User: The target is a MoaD/ThiS family protein from Flavobacterium, possibly just one domain of it: MEINLLAFGQIAEITGKSTWKISEVEDTNALIQKLEEEFPALVKMKYSIAVNKKVVQTNTIISDKDTIALLPPFSGG
The starting binder is this nanobody: QVKLEESGGGLVQAGGSLRLSCAASERSAMRNAIAWFRQAPGAEREFVAVIGGRSGSTYYADSVKGRFTISRDNAKVTVYLQMNNLKREDTAVYFCAVLDPRLYETGLERFGYWGQGTQVTVSS

Co-folded model of the target and the binder:
Amino acid sequence: MEINLLAFGQIAEITGKSTWKISEVEDTNALIQKLEEEFPALVKMKYSIAVNKKVVQTNTIISDKDTIALLPPFSGG
Amino acid sequence: QVKLEESGGGLVQAGGSLRLSCAASERSAMRNAIAWFRQAPGAEREFVAVIGGRSGSTYYADSVKGRFTISRDNAKVTVYLQMNNLKREDTAVYFCAVLDPRLYETGLERFGYWGQGTQVTVSS
């Protein structure tokens, strides 16, 4: 299982990359944990997660080849 | 049910050192990020340092970087905060907390299990 990640704004500055792939992530909670273990500066940051262009408000299952965007808190409308 | 117990606080002179310990009741807590926070009287609780559960990666608040070191001993199920070159501004109650991976949150609200705190007082 492999998913596409997009990072924007301050998040991309922390990760050092704006797009990459990761694997072995079952849901958005697991994604957050994996990201913050790799990039611990994210632990204190608020950000939103969009799964296939929809911002999710609860823990959401991630499927193979999903595209996930990590959005800073003040992304414009 | 995870319980956390801080110890090692006390009174120390500026420039001195202390090591805080955070003992977890369950080994499973060590699979999640564990962080230290502090709260001075009349202030909001602030982030101090975090260590990742799997990676062991660390991150520090700017105010303590270079002076504080977070570490863990998986055999003792304990996370430590070594505090060197202490300043009066470091005076606070220090708390350890464990990330709750079941919460869908970003930011510091995801720390769902907290110890009772240990007082650190830095005198001049």
């Amino acid at each position: 299982m492999e998913i596409n990640l997009l990072a924007f704004g301050q998040i991309a500055e922390i990760t050092g990359k704006s797009t990459w792939k990761i694997s072995e992530v079952e849901d958005t909670n697991a994604l957050i944990q994996k990201l913050e273990e790799e990039f611990p500066a994210l632990v204190k940051m608020k950000y939103s997660i969009a799964v296939n262009k929809k911002v999710v408000q609860t823990n959401t299952i991630i499927s193979d080849k999903d595209t996930i965007a990590l959005l800073p808190p003040f992304s414009g409308g | 049910q995870v319980k956390l117990e801080e110890s090692g606080g006390g009174l120390v002179q500026a420039g001195g050192s202390l090591r805080l310990s955070c003992a977890a009741s369950e080994r499973s807590a060590m699979r999640n990020a564990i962080a230290w926070f502090r709260q001075a009287p009349g202030a909001e609780r602030e982030f101090v340092a975090v260590i990742g559960g799997r990676s062991g990666s660390t991150y520090y608040a700017d105010s303590v970087k270079g002076r504080f070191t977070i570490s863990r001993d998986n055999a003792k199920v304990t996370v430590y905060l070594q505090m060197n070159n202490l300043k009066r501004e470091d005076t606070a109650v220090y708390f350890c907390a464990v990330l709750d991976p079941r919460l869908y949150e970003t930011g510091l609200e995801r720390f769902g299990y907290w110890g009772q705190g240990t007082q650190v007082t830095v005198s001049s």
Where do they meet?

Model: The binder's CDR1 and CDR2 loops face a helical stretch of the target, including Q33, E37 and P40. CDR3 reaches the target's N29, I32, V43 to Y47, and V56 to N59. All structures and binding changes here are a computational model's predictions, not observations. Numbering runs sequentially along each chain, with no antibody scheme.

User: Each mutant alters the binder and is compared with the best design so far. What does Y104R do?

Model: Y104 in CDR3 lies against the target's T28, N29, I32 and V56 to N59, hydrogen bonding to V56's backbone. The change is expected to reduce affinity. No reliable pose emerges, perhaps because a flexible, charged arginine cannot fill an uncharged patch as a ring does.

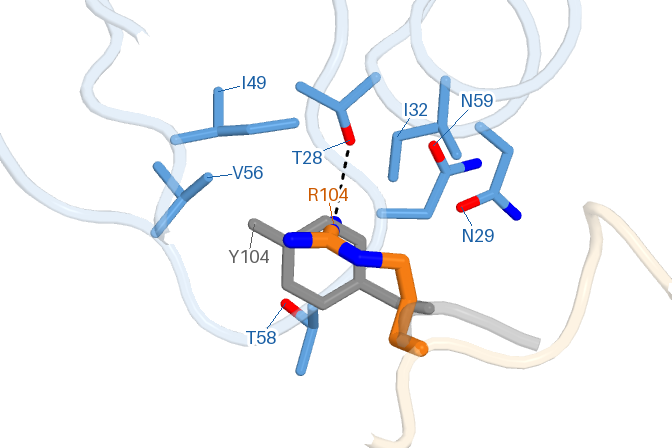
Y104R near the target's T28, I32 and V56, with the old side chain gray, the new one orange and target residues blue. These views use one predicted model apiece and draw its polar contacts as dashes; a bond that most other predictions lack is treated as absent in the text.

User: What about G52F?

Model: G52 in CDR2 only grazes the target's E37. This mutant is a better predicted binder, and F52 is kept. The ring meets the target's E36, E37, P40 and V43, probably covering surface that glycine leaves bare. The binder's framework F47 also reaches the target's K44, though S55 and S57 each lose a contact.

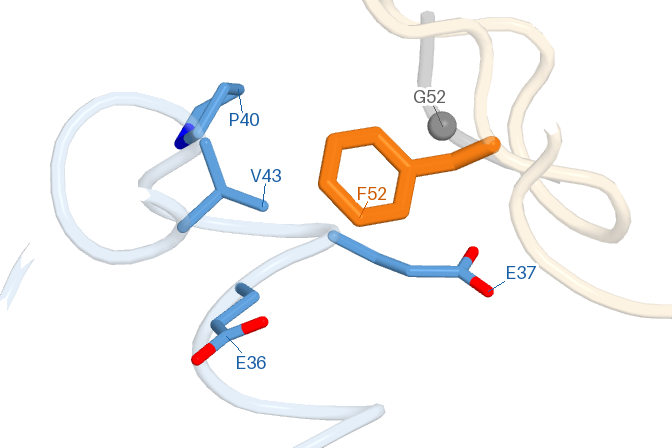
G52F beside the target's E36, E37, P40 and V43.

User: And Y59N, Y104S and G107N together?

Model: Y59 in CDR2 covers the target's P40, A41, V43 and K44, Y104 fills its patch, and G107 in CDR3 makes a backbone hydrogen bond with the target's M45. The trio is expected to reduce affinity sharply. The model cannot place it confidently. Losing two rings is a plausible cause, but no single change is isolated.

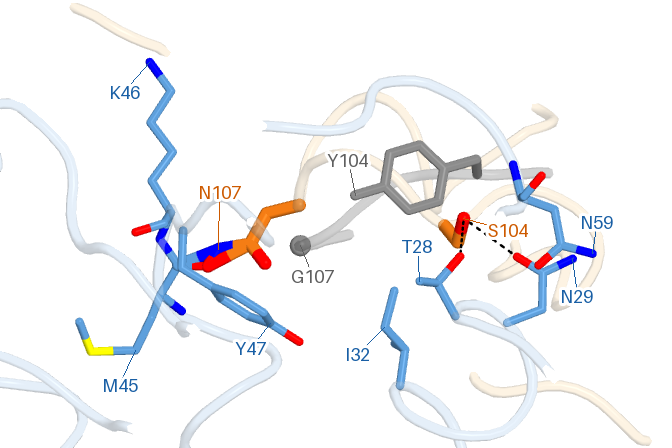
Y104S and G107N near the target's I32, M45, K46 and Y47.

User: How does L103V fare?

Model: L103 in CDR3 just brushes the target's N29. Predicted affinity is about the same. Valine is equally peripheral, and although the binder's Y104 loses its hydrogen bond, that seems to cost little. L103 stays.

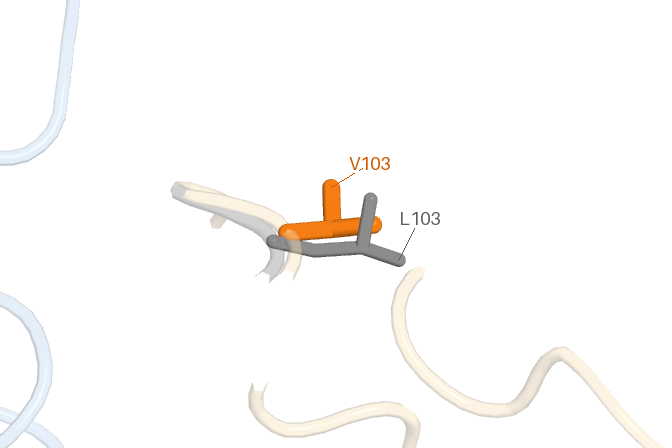
L103V, with no target residue close enough to be drawn.

User: What of Y59F, Y104T and F111S?

Model: Both tyrosines cover the patches already described, and F111 in CDR3 rests on the target's V43. This is a far poorer predicted binder. Its pose is uncertain. Y59F keeps a ring, so the two small polar replacements are likelier culprits, though that is only an inference.

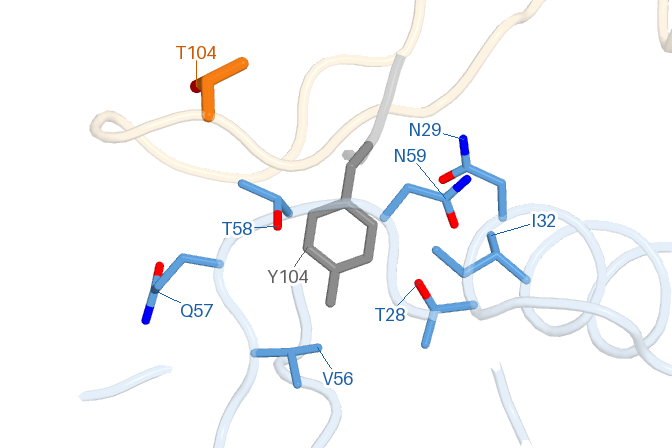
Y104T, laid onto the earlier design's pose, near the target's T28, I32 and V56.

User: Suppose L103T accompanies Y104R.

Model: L103 skims the target's N29, while Y104 spans T28, I32 and V56 to N59. The pair is expected to reduce affinity greatly. There is no dependable pose. Y104R is unfavorable alone, so it probably explains much of the loss.

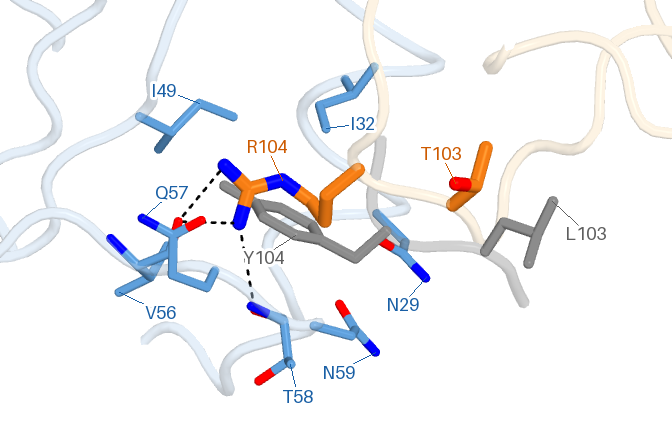
Y104R and L103T near the target's N29, I32 and V56.

User: What happens with S55T and L108F?

Model: S55 in CDR2 hydrogen bonds to the target's E37, and L108 in CDR3 touches its V43 and K44. Expected affinity hardly moves. T55 touches E37 without those bonds, and F108 meets the same partners as leucine. The target's K44 gains a hydrogen bond from the binder's Y59 but loses F47, so the effects may cancel. Neither change is kept.

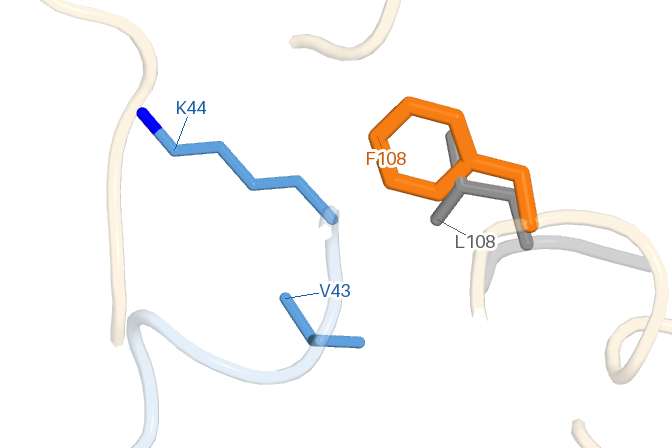
L108F beside the target's V43 and K44.

User: And L108F with Y59R?

Model: Both old residues touch the target's V43 and K44, and Y59 also covers P40 and A41. The result is a much poorer predicted binder. It has no trustworthy pose. Since L108F is tolerated in the previous mutant, suspicion falls on arginine, which would bring positive charge to a largely nonpolar patch beside K44.

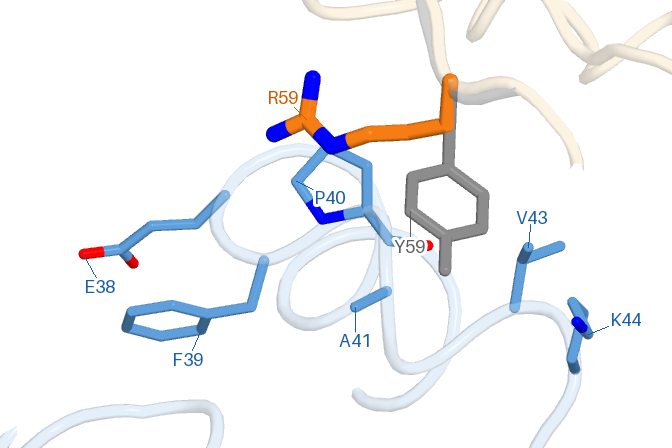
Y59R, laid onto the earlier design's pose, near the target's P40, A41, V43 and K44.

User: How about L99E with Y104F?

Model: L99 in CDR3 has no lasting target contact, while Y104 fills its patch and bonds to the target's V56. Together they are expected to enhance affinity greatly, and both join the best design so far. F104 keeps the ring contacts without that bond. The binder's R102 and L108 gain backbone hydrogen bonds to the target's N29 and V43, while CDR2 loses some contact with E37. CDR3 may settle better, but E99 sits near the like-charged target E36, and neither change can be credited alone.

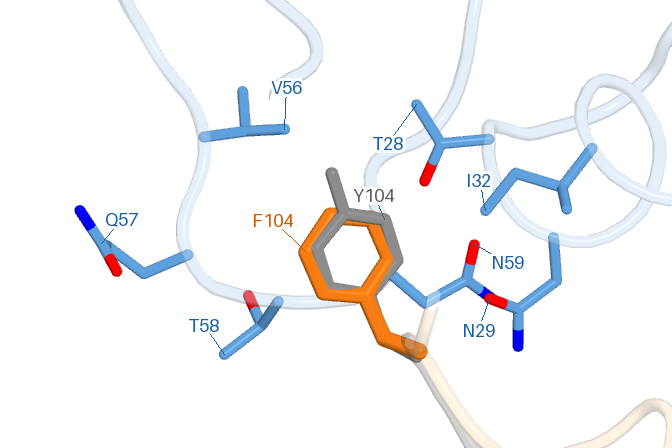
Y104F among the target's T28, I32 and V56 to N59.

User: What do N32L, S55G and L103P do?

Model: N32 in CDR1 hydrogen bonds to the target's Q33, S55 bonds to E37, and L103 grazes N29. They are expected to reduce affinity substantially. L32 loses its bond, G55 keeps only a backbone bond, and P103 drifts out of contact. Neighboring CDR2 residues gain bonds to E37, but the binder's L108 loses its bond to V43 and R110 leaves the target's I32. Lost polar groups or a proline-distorted loop could be responsible.

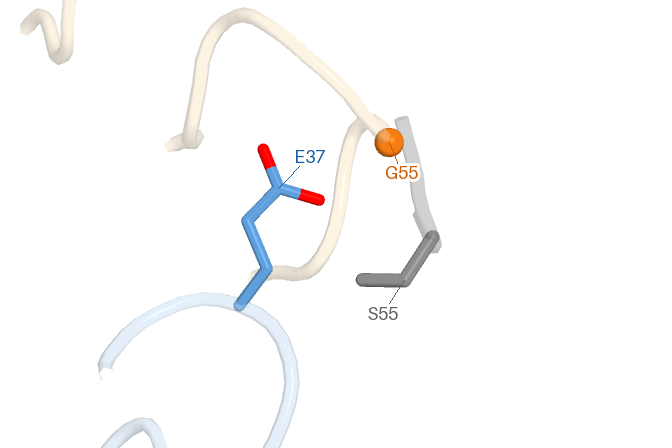
S55G beside the target's E37.

User: And R31L with R110N?

Model: R31 in CDR1 scarcely reaches the target's Q33, whereas R110 in CDR3 lies against I32 and forms a salt bridge with E36. This mutant is a far poorer predicted binder. Its placement is unresolved. Asparagine lacks arginine's reach and charge, making R110N the likelier cause, though the two are not separated.

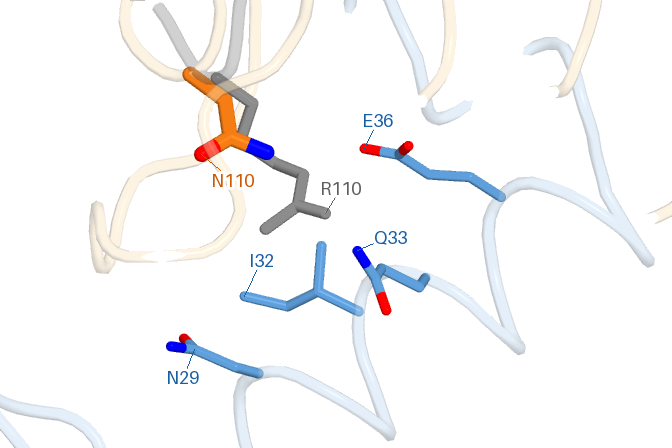
R110N near the target's N29, I32, Q33 and E36.

User: What does L103V do now that E99 and F104 are present?

Model: L103 still only brushes the target's N29. Predicted affinity is essentially unchanged. Valine makes the same faint contact, suggesting this side chain contributes little, and leucine remains.

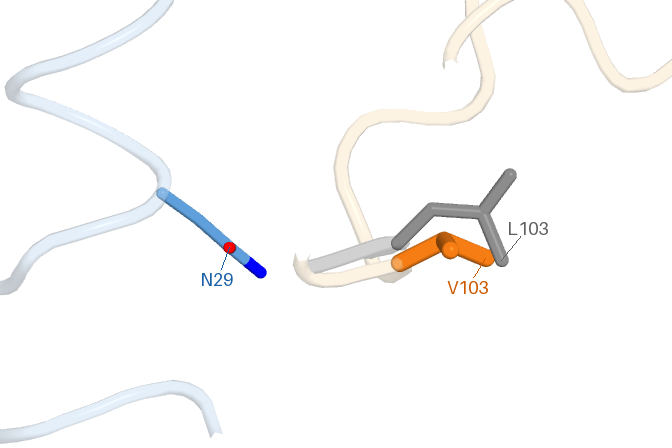
L103V near the target's N29.

User: What about F111V?

Model: F111 rests against the target's V43. Expect this change to reduce affinity steeply. Valine falls short of the target, and the binder's N32, R54 and Y59 lose contacts with Q33, E37 and K44. The ring may therefore help position the other loops.

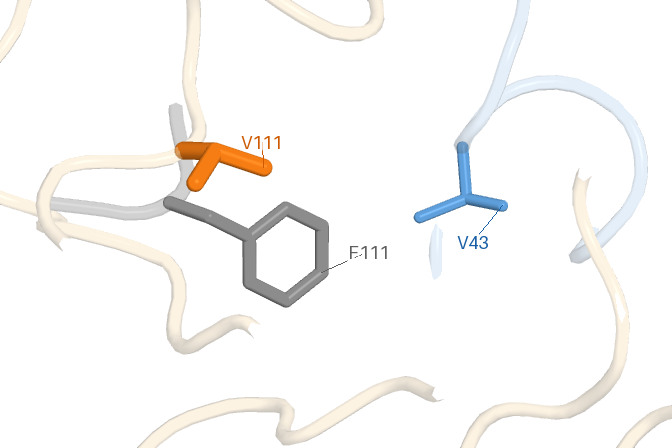
F111V near the target's V43.

User: And R102Y?

Model: R102 in CDR3 hydrogen bonds to the target's N29 through its backbone. The mutant is a comparable predicted binder. Tyrosine keeps that bond, which presumably explains the tolerance. R102 stays.

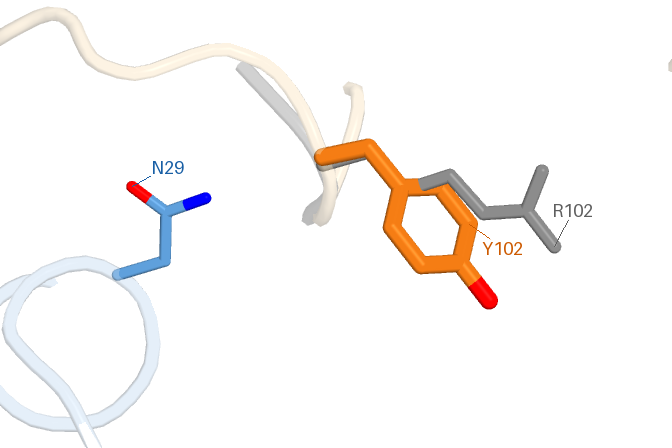
R102Y beside the target's N29.

User: How does S57L compare?

Model: S57 in CDR2 lightly touches the target's E37 and P40. Expected affinity stays level. Leucine settles against P40, but this small nonpolar contact apparently adds too little, and the change is not kept.

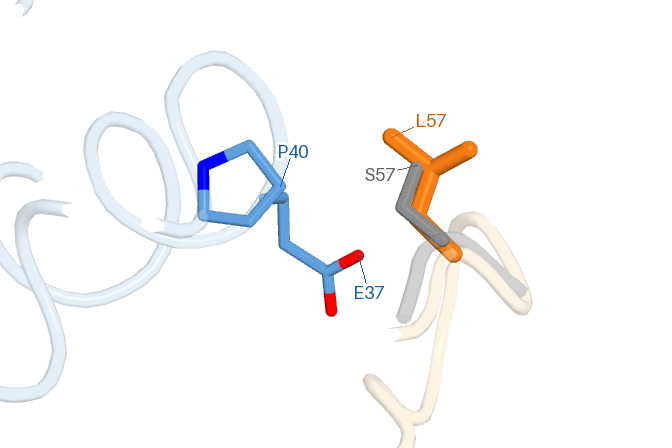
S57L near the target's E37 and P40.

User: What about F104L?

Model: F104 spans the target's T28, I32 and V56 to N59. The leucine version is a much poorer predicted binder. It misses I32 and N59, while the binder's T106 also leaves I32 and L108 loses its bond to V43. Being hydrophobic seems insufficient here without the breadth of a ring.

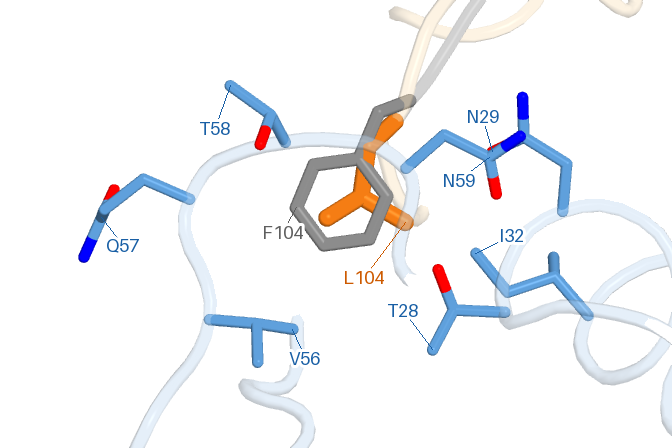
F104L among the target's T28, I32 and V56 to N59.

User: And R54I, S55T and S57K?

Model: In CDR2, R54 and S55 hydrogen bond to the target's E37, and S57 skims E37 and P40. The combination is expected to enhance affinity, so all three are kept. I54 preserves the backbone bond, T55 adds contacts with E37, and K57 touches P40 and gains a salt bridge and hydrogen bond with the target's E38. The target's Q33 now bonds to the binder's R31 instead of N32. The new charge pair plausibly helps, but its share is not isolated.

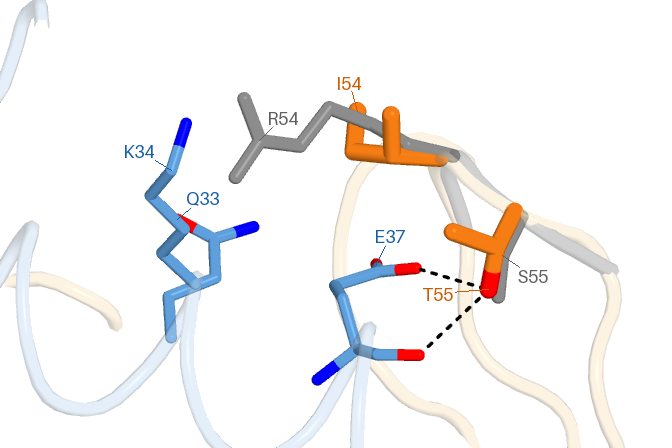
R54I and S55T near the target's Q33, K34 and E37.

User: Which design is best overall?

Model: The one carrying G52F, R54I, S55T, S57K, L99E and Y104F. It is a far better predicted binder than the start, with a confidently modelled interface.
Its sequence is: QVKLEESGGGLVQAGGSLRLSCAASERSAMRNAIAWFRQAPGAEREFVAVIFGITGKTYYADSVKGRFTISRDNAKVTVYLQMNNLKREDTAVYFCAVEDPRLFETGLERFGYWGQGTQVTVSS

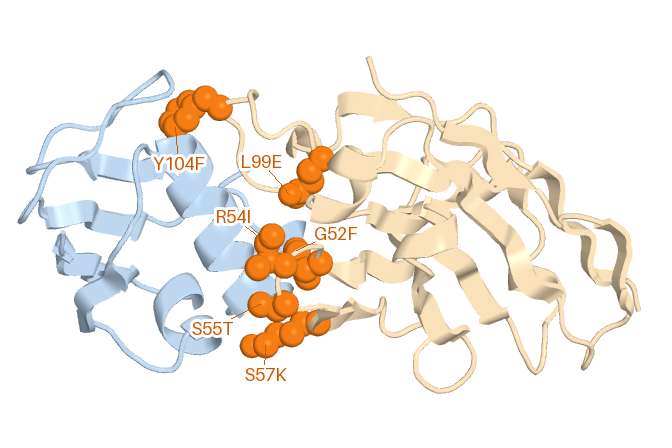
The whole final complex, with the target pale blue, the binder pale orange and side chains that differ from the start as orange spheres.

User: What does this target want from a binder?

Model: The predictions favor aromatic rings at binder positions 52, 104 and 111, and probably 59, covering the target's patches around P40 and V43 and around I32 and V56. They appear to favor positive side chains at 110 and 57, facing the target's E36 and E38, and a hydroxyl at 55 for E37, though this evidence comes from combined changes. Binder E105 and E109, never varied, pair with the target's K46, while the backbone of binder residues 106 to 108 bonds along the target's V43 to Y47.

Positions 102 and 103 tolerate tyrosine and valine respectively, without predicted gain. The predictions argue against shrinking the rings at 104 or 111 and against arginine at 104. Less certainly, they also disfavor arginine at 59, proline at 103 and removing the charge at 110.